Side-chain changes at the interface of a nanobody with Branchiostoma glutathione transferase

The target, a glutathione transferase from Branchiostoma, has the sequence MAPKYKLTYFDVRARAEPTRLLFAAAGVEYEDVRVQRQDWEALKPTTPMGQLPLLEVDGVTLCQSMSIARFVARETGMDGMTRLERAQADAFVDELEELVPKLAGLLVFTTDETEKEEKAKALDKMIAEKLGRCEKLSGSEGHLVGNSLLWCDLVFYNIAYNIEELYKAGTLQSYPKLAKVYDTVKANPRIAKWVAERPAGQFNI

The starting binder, a nanobody (VHH), has the sequence EVQLVESGGGLVQAGESLRLSCAASGSISVYNEVGWYRQPPGKQREGVAAIYAFGITKYAESVKGRFAISKANAKNTVYLQMNSLRPEDTAVYYCKVFRRMENYWGQGTQVTVSS

Here is the predicted structure of the unmutated complex.
Amino acid sequence: MAPKYKLTYFDVRARAEPTRLLFAAAGVEYEDVRVQRQDWEALKPTTPMGQLPLLEVDGVTLCQSMSIARFVARETGMDGMTRLERAQADAFVDELEELVPKLAGLLVFTTDETEKEEKAKALDKMIAEKLGRCEKLSGSEGHLVGNSLLWCDLVFYNIAYNIEELYKAGTLQSYPKLAKVYDTVKANPRIAKWVAERPAGQFNI
Amino acid sequence: EVQLVESGGGLVQAGESLRLSCAASGSISVYNEVGWYRQPPGKQREGVAAIYAFGITKYAESVKGRFAISKANAKNTVYLQMNSLRPEDTAVYYCKVFRRMENYWGQGTQVTVSS
Repeated sequence: MAPKYKLTYFDVRARAEPTRLLFAAAGVEYEDVRVQRQDWEALKPTTPMGQLPLLEVDGVTLCQSMSIARFVARETGMDGMTRLERAQADAFVDELEELVPKLAGLLVFTTDETEKEEKAKALDKMIAEKLGRCEKLSGSEGHLVGNSLLWCDLVFYNIAYNIEELYKAGTLQSYPKLAKVYDTVKANPRIAKWVAERPAGQFNI
Repeated sequence: EVQLVESGGGLVQAGESLRLSCAASGSISVYNEVGWYRQPPGKQREGVAAIYAFGITKYAESVKGRFAISKANAKNTVYLQMNSLRPEDTAVYYCKVFRRMENYWGQGTQVTVSS
């Protein structure tokens, strides 16, 4: 029987990975379609908003990476246990997602060595401000919000993974509550399995 | 820490071809930037070729059309194919990767092109 969900993105983690982590955490099967960059120009006009990722479900095509992730979080019961927890989770996601284009810009798209140095100084400041705020607001027992794994924890894990593995290892040492959230997500058996088995992709971000 | 080992250098005559290899101690798929640099006699190290994200390649103007960079992730190896070699291509060639805001270099391999 074909999976209910079909996720279409480039062959990278990037904007689709929060949704992939959600499916993994929930143990929900999906079709993970990975488009090659050379095929994108032909595919682009067929997409509703000229962008990837797309999620196809029940004959409907959904767009916008964080709208897709939020929808899947709701479908899998990971958007929040109460309406206020959902709002708090949304706030963490909105705050943290501002880091994503800066990380990608520096780590993937900047080739000039002087420009890398300038962007790294700006990114260090932004990381310190955002993680500092999230540290103050985070729960202390391994979840940003409440007592259960929510999509904000997975969004955080994904961003922190890129910081630790691709940018500056040891960053989380300054944020003990966030470090505990990271370790809690990392230790989740379904997440651990996905991270160990997921494709390397065409580039690392 | 990553270790890079270049090989394939040597003495060749102008017009001939040579292929350099750079073996990495770990997976090269974790690097969004891998490249080759060279240091000609008495000159500063200069960029030759690099692979960036999406397989985007960049070449120094002096080597465009003659050199080709590639990588084999399964073998953790970066290659530089050097065709139509000229005496001015004589240099020590270095492999480089960029990760965690640091450049990691190999020890270099000598390429000498006689006229």

Residues are numbered sequentially along each chain, not by an antibody scheme. The site comprises the target's helix and loop residues from Leu106 to Ala120 and from Glu164 to Ala169, together with its tail, Ala200 to Ile205. Initially, the binder's CDR1 meets target Asn204 and Lys116, CDR2 lies against target Val108, Thr111 and Phe203, and CDR3 reaches target Lys116 and Glu165. All structures and binding changes come from a computational model, and none is measured. Each design is compared with the best so far, called the parent sequence.

For the Asn32Ser/Phe98Tyr variant, binding probably deteriorates sharply. In the parent, Asn32 of CDR1 hydrogen bonds to the backbone of target Asn204, and Phe98 of CDR3 rests against target Lys116. The variant cannot be placed reliably, so its contacts offer no explanation.

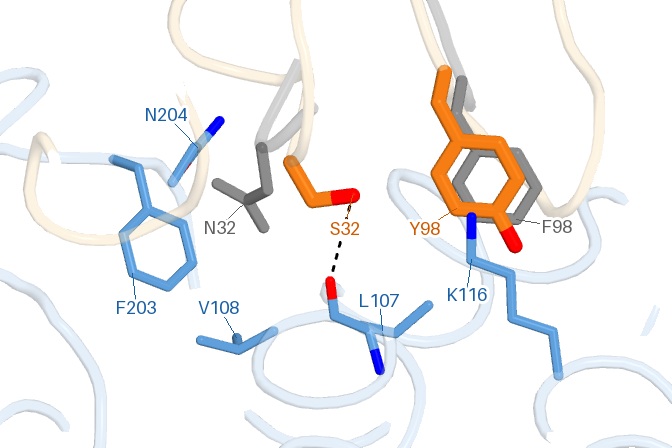
Asn32Ser/Phe98Tyr near target Lys116 and Asn204, with old side chains in gray, new ones in orange and target residues in blue. Throughout, dashed lines are the polar contacts of just the one model drawn; only those that persist from model to model count as bonds in the text.

I would call Asn32Leu/Gly55Phe/Phe98Trp a large gain in predicted binding. Leu32 trades the hydrogen bond for contact with target Leu107, which Trp98 also reaches while retaining target Lys116. Phe55 in CDR2 adds contacts with target Arg37, Gln202 and Phe203. Greater nonpolar burial plausibly helps, although no single change can be credited. This design becomes the parent sequence.

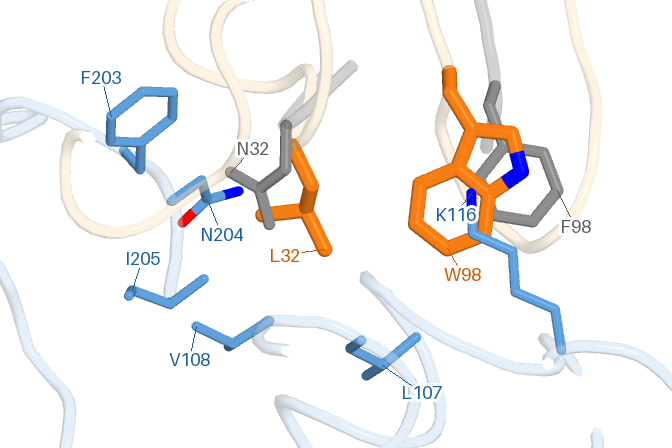
Asn32Leu and Phe98Trp near target Leu107, Lys116 and Asn204.

The binder bearing Ser29Thr/Phe55Gly is predicted to engage the target more tightly than the parent does. In CDR1, Ser29 only grazes the target's tail, whereas Thr29 makes a backbone hydrogen bond with target Asn204. Restoring Gly55 gives up most of the ring's contacts, while binder Phe54 gains a backbone hydrogen bond with target Arg37. The ring at 55 thus appears dispensable, and both changes are carried forward.

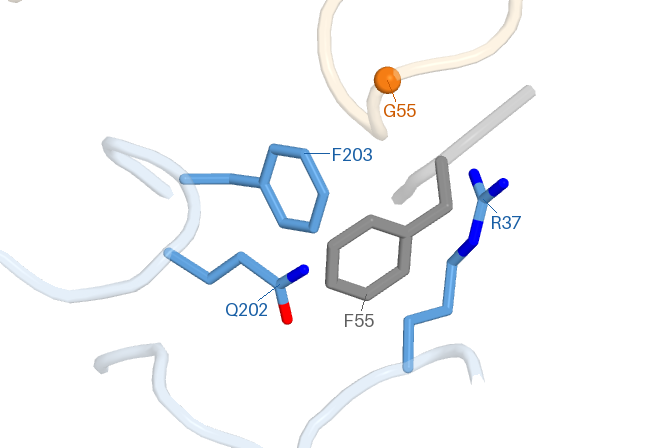
Phe55Gly beside target Arg37, Gln202 and Phe203.

With Ile56Lys/Met101Tyr, expected binding falls steeply, and no dependable complex emerges. Ile56 in CDR2 lies at the edge of target Arg37, where lysine might be repelled. Met101 in CDR3 fits against target Leu106 and Tyr167, where a rigid ring might be harder to accommodate.

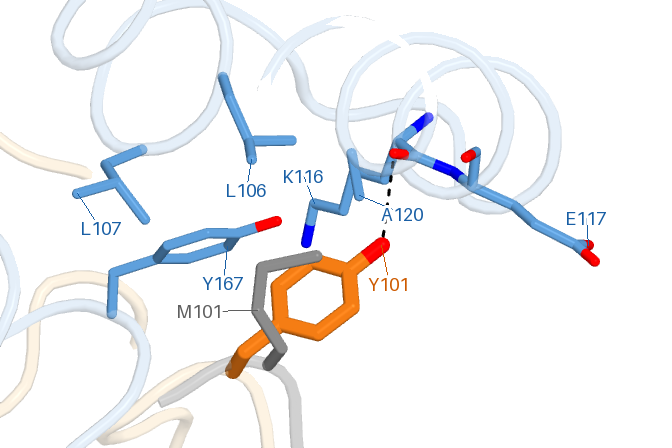
Met101Tyr among target Leu106, Lys116 and Tyr167.

Val30Leu/Phe54Gly counts as a gain in predicted binding. Leu30 extends a marginal contact into packing against target Asn204. Gly54 surrenders the ring's contacts with target Arg37, Phe203 and Ile205, but forms a main-chain hydrogen bond with target Val108. Binder Thr29 also settles against target Ala200 and Phe203, suggesting a closer fit of both loops. This becomes the parent sequence.

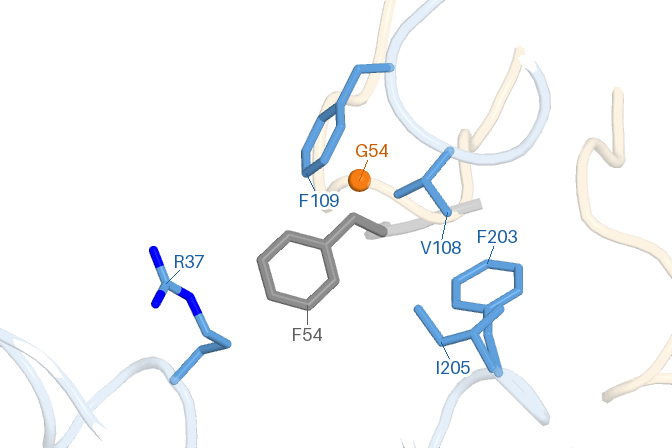
Phe54Gly near target Arg37, Val108 and Phe203.

The Thr29Ser/Ala53Pro/Gly54Leu binder is modelled as holding the target far less tightly than the parent. Ser29 loses threonine's packing on the tail and its main-chain bond to target Asn204. Pro53 in CDR2 keeps target Val108 but loses Phe203. Leu54 reaches target Val108, Phe109 and Phe203, yet the hydrogen bonds from binder Lys58 to target Thr111 and binder Asn73 to target Gln202 disappear. The new packing apparently cannot offset these losses.

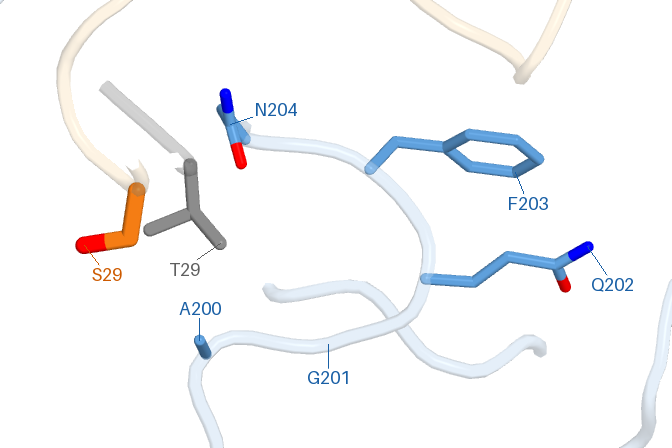
Thr29Ser beside the target's tail, Ala200 to Asn204.

For Ile51Asp/Ala53Tyr/Arg99Gln, binding probably weakens greatly. Tyr53 adds hydrogen bonds to the backbone of target Asn204 and Ile205, but binder Thr29 and Leu30 lose tail contacts, perhaps displaced by the ring. Asp51 in CDR2 abandons isoleucine's contact with target Phe203, and Gln99 in CDR3 forfeits the salt bridge to target Glu165.

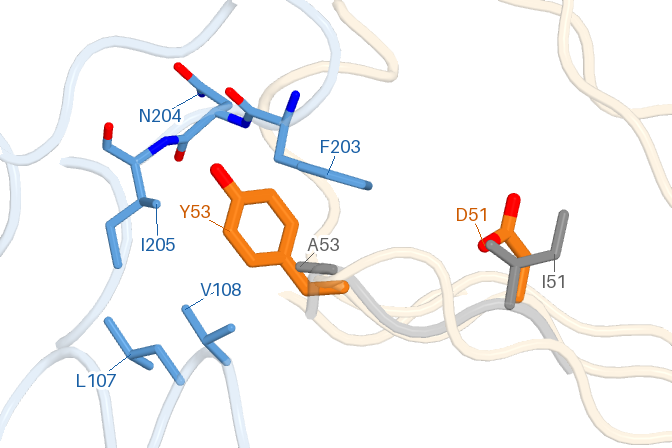
Ala53Tyr and Ile51Asp near target Val108, Phe203 and Ile205.

I would judge Ile51Ala/Trp98Glu/Asn103Ala a large loss in predicted binding. Ala51 no longer reaches target Phe203, and Ala103 in CDR3 loses a faint contact with target Glu113. Glu98 forms a salt bridge with target Lys116, but sits near the like charge of Glu113 and leaves Leu107. An ion pair here seems a poor substitute for the indole's broad surface.

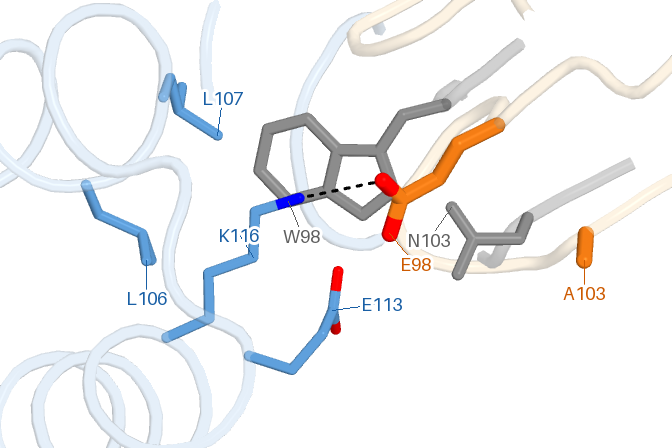
Trp98Glu and Asn103Ala near target Leu107, Glu113 and Lys116.

A binder carrying Thr29Ser/Leu32Ala/Gly54Arg is expected to bind much more weakly than the parent, and its position is unresolved. The parent's Leu32 touches target Leu107, Leu166 and Ile205, a nonpolar cluster that alanine is probably too short to fill. Losing the Thr29 methyl group or introducing a charge at 54 could also contribute.

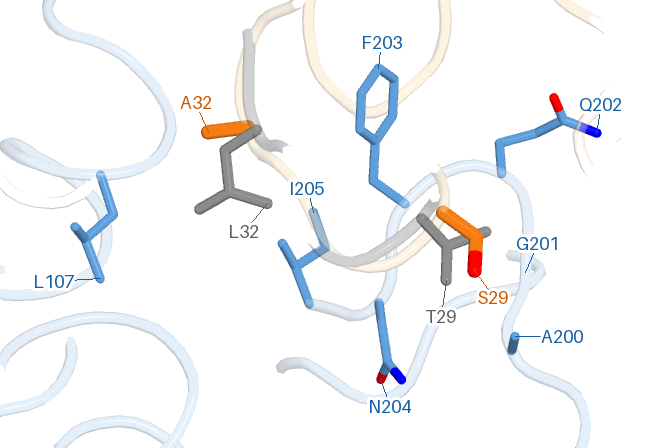
Leu32Ala and Thr29Ser, laid onto the earlier design's pose, near target Leu107, Asn204 and Ile205.

For Leu32Met/Tyr52Thr, modelled binding declines sharply. Met32 retains target Leu107 but loses Leu166 and Ile205, suggesting that leucine's branched shape matters. Thr52 in CDR2 still touches target Thr111, as tyrosine does, and adds a hydrogen bond to the Val108 backbone. However, binder Ile51 and Ala53 lose their packing against target Phe203 and Val108, respectively.

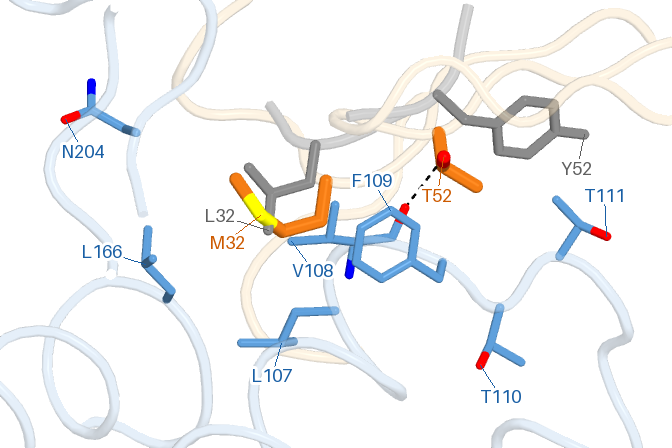
Leu32Met and Tyr52Thr near target Leu107, Thr111 and Leu166.

Tyr52Phe/Arg100Gly amounts to a major predicted loss, with no trustworthy structure. Position 52, beside target Thr111, loses only a hydroxyl. Glycine in CDR3 removes an arginine that pairs with target Glu165, hydrogen bonds to the Glu164 and Glu165 backbone, and lies along Leu166, Tyr167 and Ala169. That is the likelier cause, though it is not isolated.

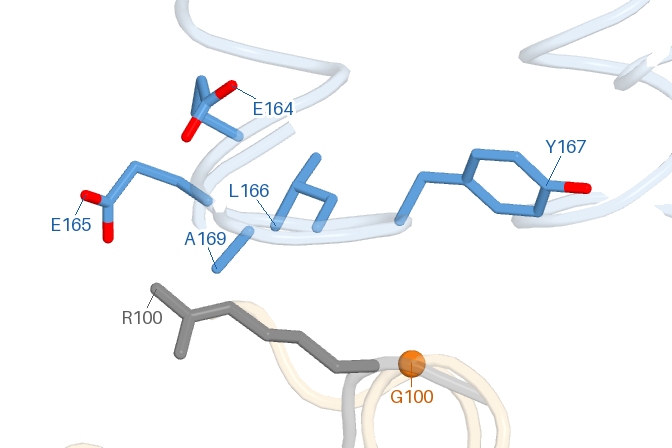
Arg100Gly, laid onto the earlier design's pose, beside target Glu164 to Tyr167 and Ala169.

The Leu30His/Tyr52Gly binder is predicted to engage the target far less tightly than the parent. Histidine puts a polar ring where leucine meets target Asn204, and glycine removes the side chain resting on target Thr111. With the arrangement uncertain, either change could be responsible.

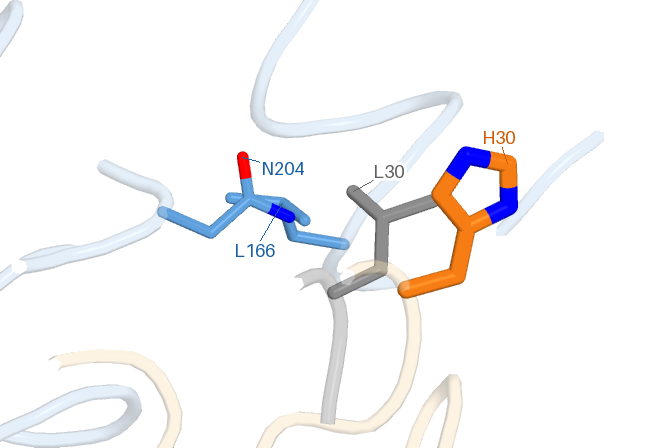
Leu30His near target Leu166 and Asn204.

With Glu33Gln/Gly54Trp, binding probably suffers greatly. Gln33 in CDR1 relieves a like-charge approach to target Glu113 and bonds to the Thr110 backbone, but reduces the salt bridge with target Lys116 to a hydrogen bond. Trp54 reaches target Phe10, Val12, Arg37 and Phe109, while the main-chain bond to Val108 disappears. The weaker electrostatic pairing, a shifted loop, or both may outweigh the added surface.

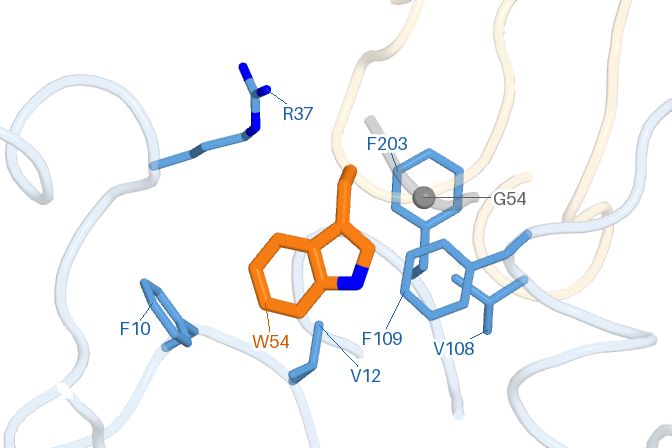
Gly54Trp among target Phe10, Val12, Arg37 and Phe109.

I would class Tyr31Glu/Asn103Ala as a severe loss in predicted binding, and it yields no credible complex. In the parent, Tyr31 of CDR1 only brushes target Phe203, as Asn103 does target Glu113. Such slight contacts do not explain the result.

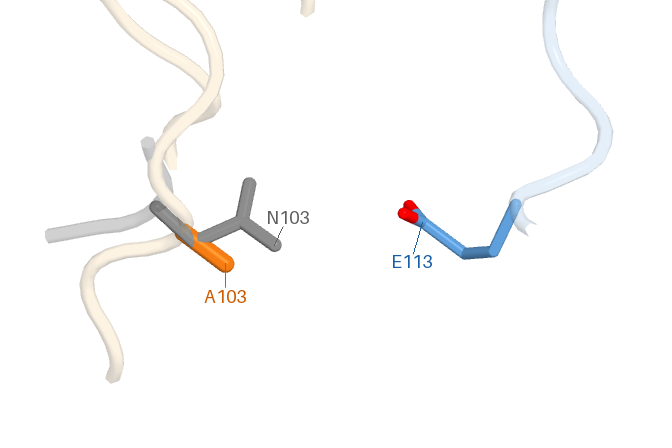
Asn103Ala near target Glu113.

The binder bearing Lys96Tyr/Met101Thr is expected to bind far less well than the parent, and cannot be positioned with confidence. Tyr96 removes a CDR3 positive charge at the margin of target Glu113. Threonine may be too short to replace methionine against target Leu106 and Tyr167.

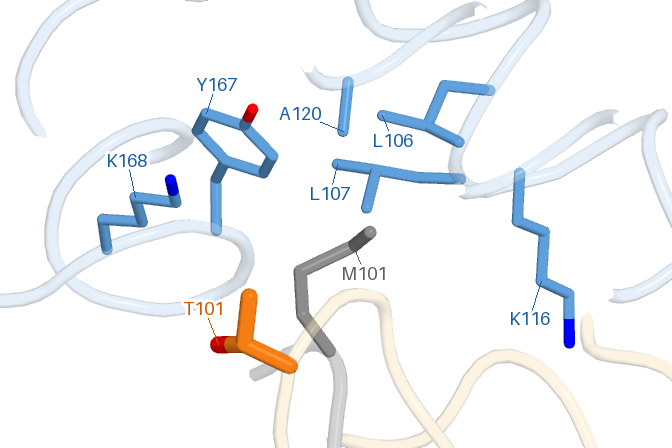
Met101Thr, laid onto the earlier design's pose, near target Leu106 and Tyr167.

For Tyr52Ala/Trp98Gln, predicted binding drops markedly. Ala52 keeps only a trace of contact with target Thr111. Gln98 hydrogen bonds to target Lys116 but, like glutamate, loses Leu107, again suggesting that this position benefits from nonpolar bulk. Binder Thr29 also loses its hold on the target's tail.

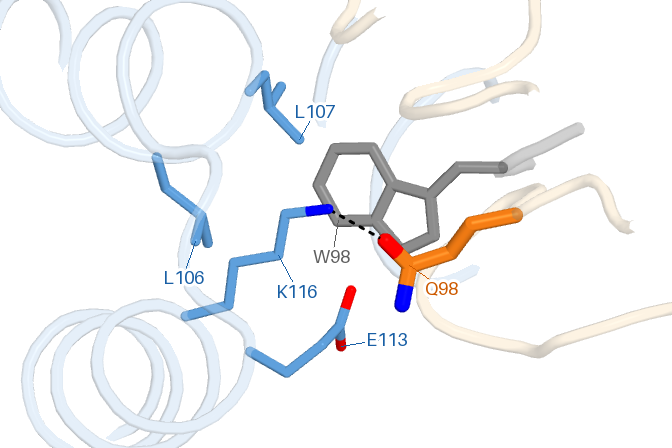
Trp98Gln near target Leu107, Glu113 and Lys116.

Ala53Pro/Gly54Phe/Thr57Ile rates as a loss in predicted binding, though a more moderate one. Pro53 again loses target Phe203, as does binder Ile51. Phe54 exchanges the main-chain bond to target Val108 for packing against Val108 and Phe109, while position 57 in CDR2 makes no lasting contact before or after. Reduced cover of target Phe203 may contribute to the decline.

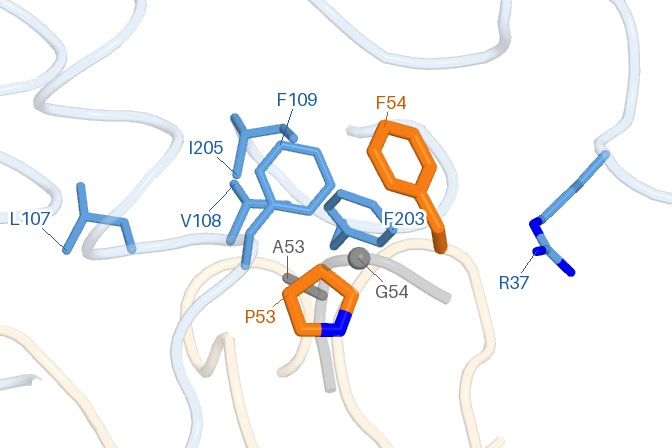
Gly54Phe and Ala53Pro near target Val108, Phe109 and Phe203.

The Leu30Phe/Gly54Leu binder is predicted to engage the target about as tightly as the parent does. Phe30 keeps target Asn204 and adds Leu166, and Leu54 trades the main-chain bond for packing against target Val108 and Phe109. Meanwhile, binder Leu32 loses target Leu166, and binder Ile51 and Ala53 lose target Phe203. Gains and losses appear to balance, so glycine is not obligatory at 54. The parent is retained.

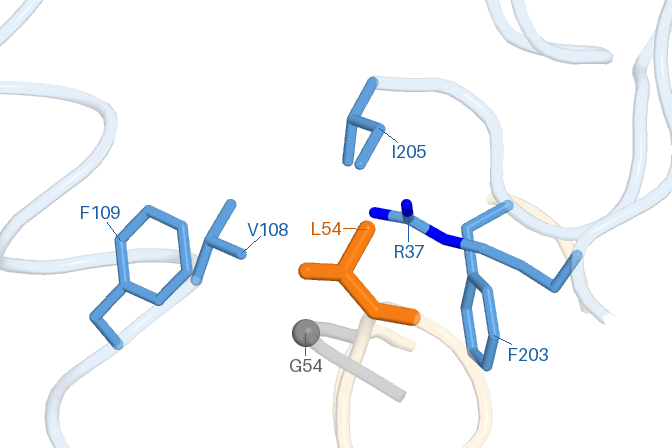
Gly54Leu near target Val108, Phe109 and Phe203.

The best design overall carries Ser29Thr/Val30Leu/Asn32Leu/Phe54Gly/Phe98Trp. Its interface is modelled with confidence, and its predicted binding is far better than that of the starting nanobody.

Its sequence is EVQLVESGGGLVQAGESLRLSCAASGSITLYLEVGWYRQPPGKQREGVAAIYAGGITKYAESVKGRFAISKANAKNTVYLQMNSLRPEDTAVYYCKVWRRMENYWGQGTQVTVSS

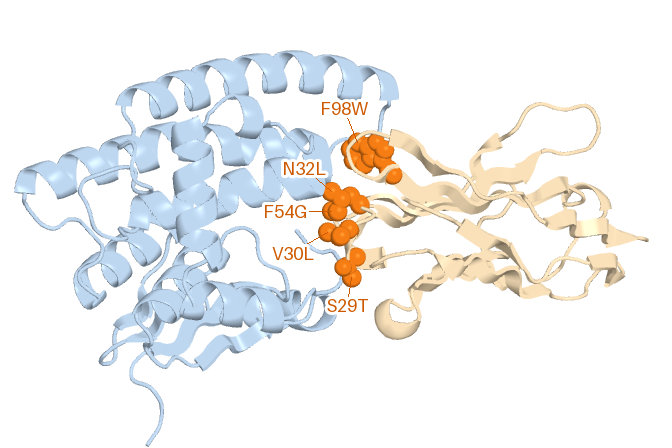
The final complex, with the target in pale blue, the binder in pale orange and side chains that differ from the start as orange spheres.

Because every design combines changes, preferences at individual positions remain inferences. The predictions favor a binder that covers the nonpolar patch around target Leu107, with branched leucine at 32 and a large aromatic, tryptophan, at 98. They favor holding the target's tail through Thr29 and a sizeable hydrophobic residue at 30, with Ile51 and a small Ala53 against target Phe203 and framework Lys71 and Asn73 bonding to the tail's backbone. Glycine at 54 permits a main-chain bond to target Val108, although leucine is tolerated alongside Phe30.

The predictions also favor keeping the binder's Arg99 and Arg100 against target Glu165, Glu33 against target Lys116, Tyr52 and Lys58 at target Thr111, and flexible Met101 against target Leu106 and Tyr167. They disfavor designs with polar residues at 98, smaller or unbranched residues at 32, or proline or tyrosine at 53, and more generally those that gain new contacts at the cost of the fit around target Leu107 and the tail.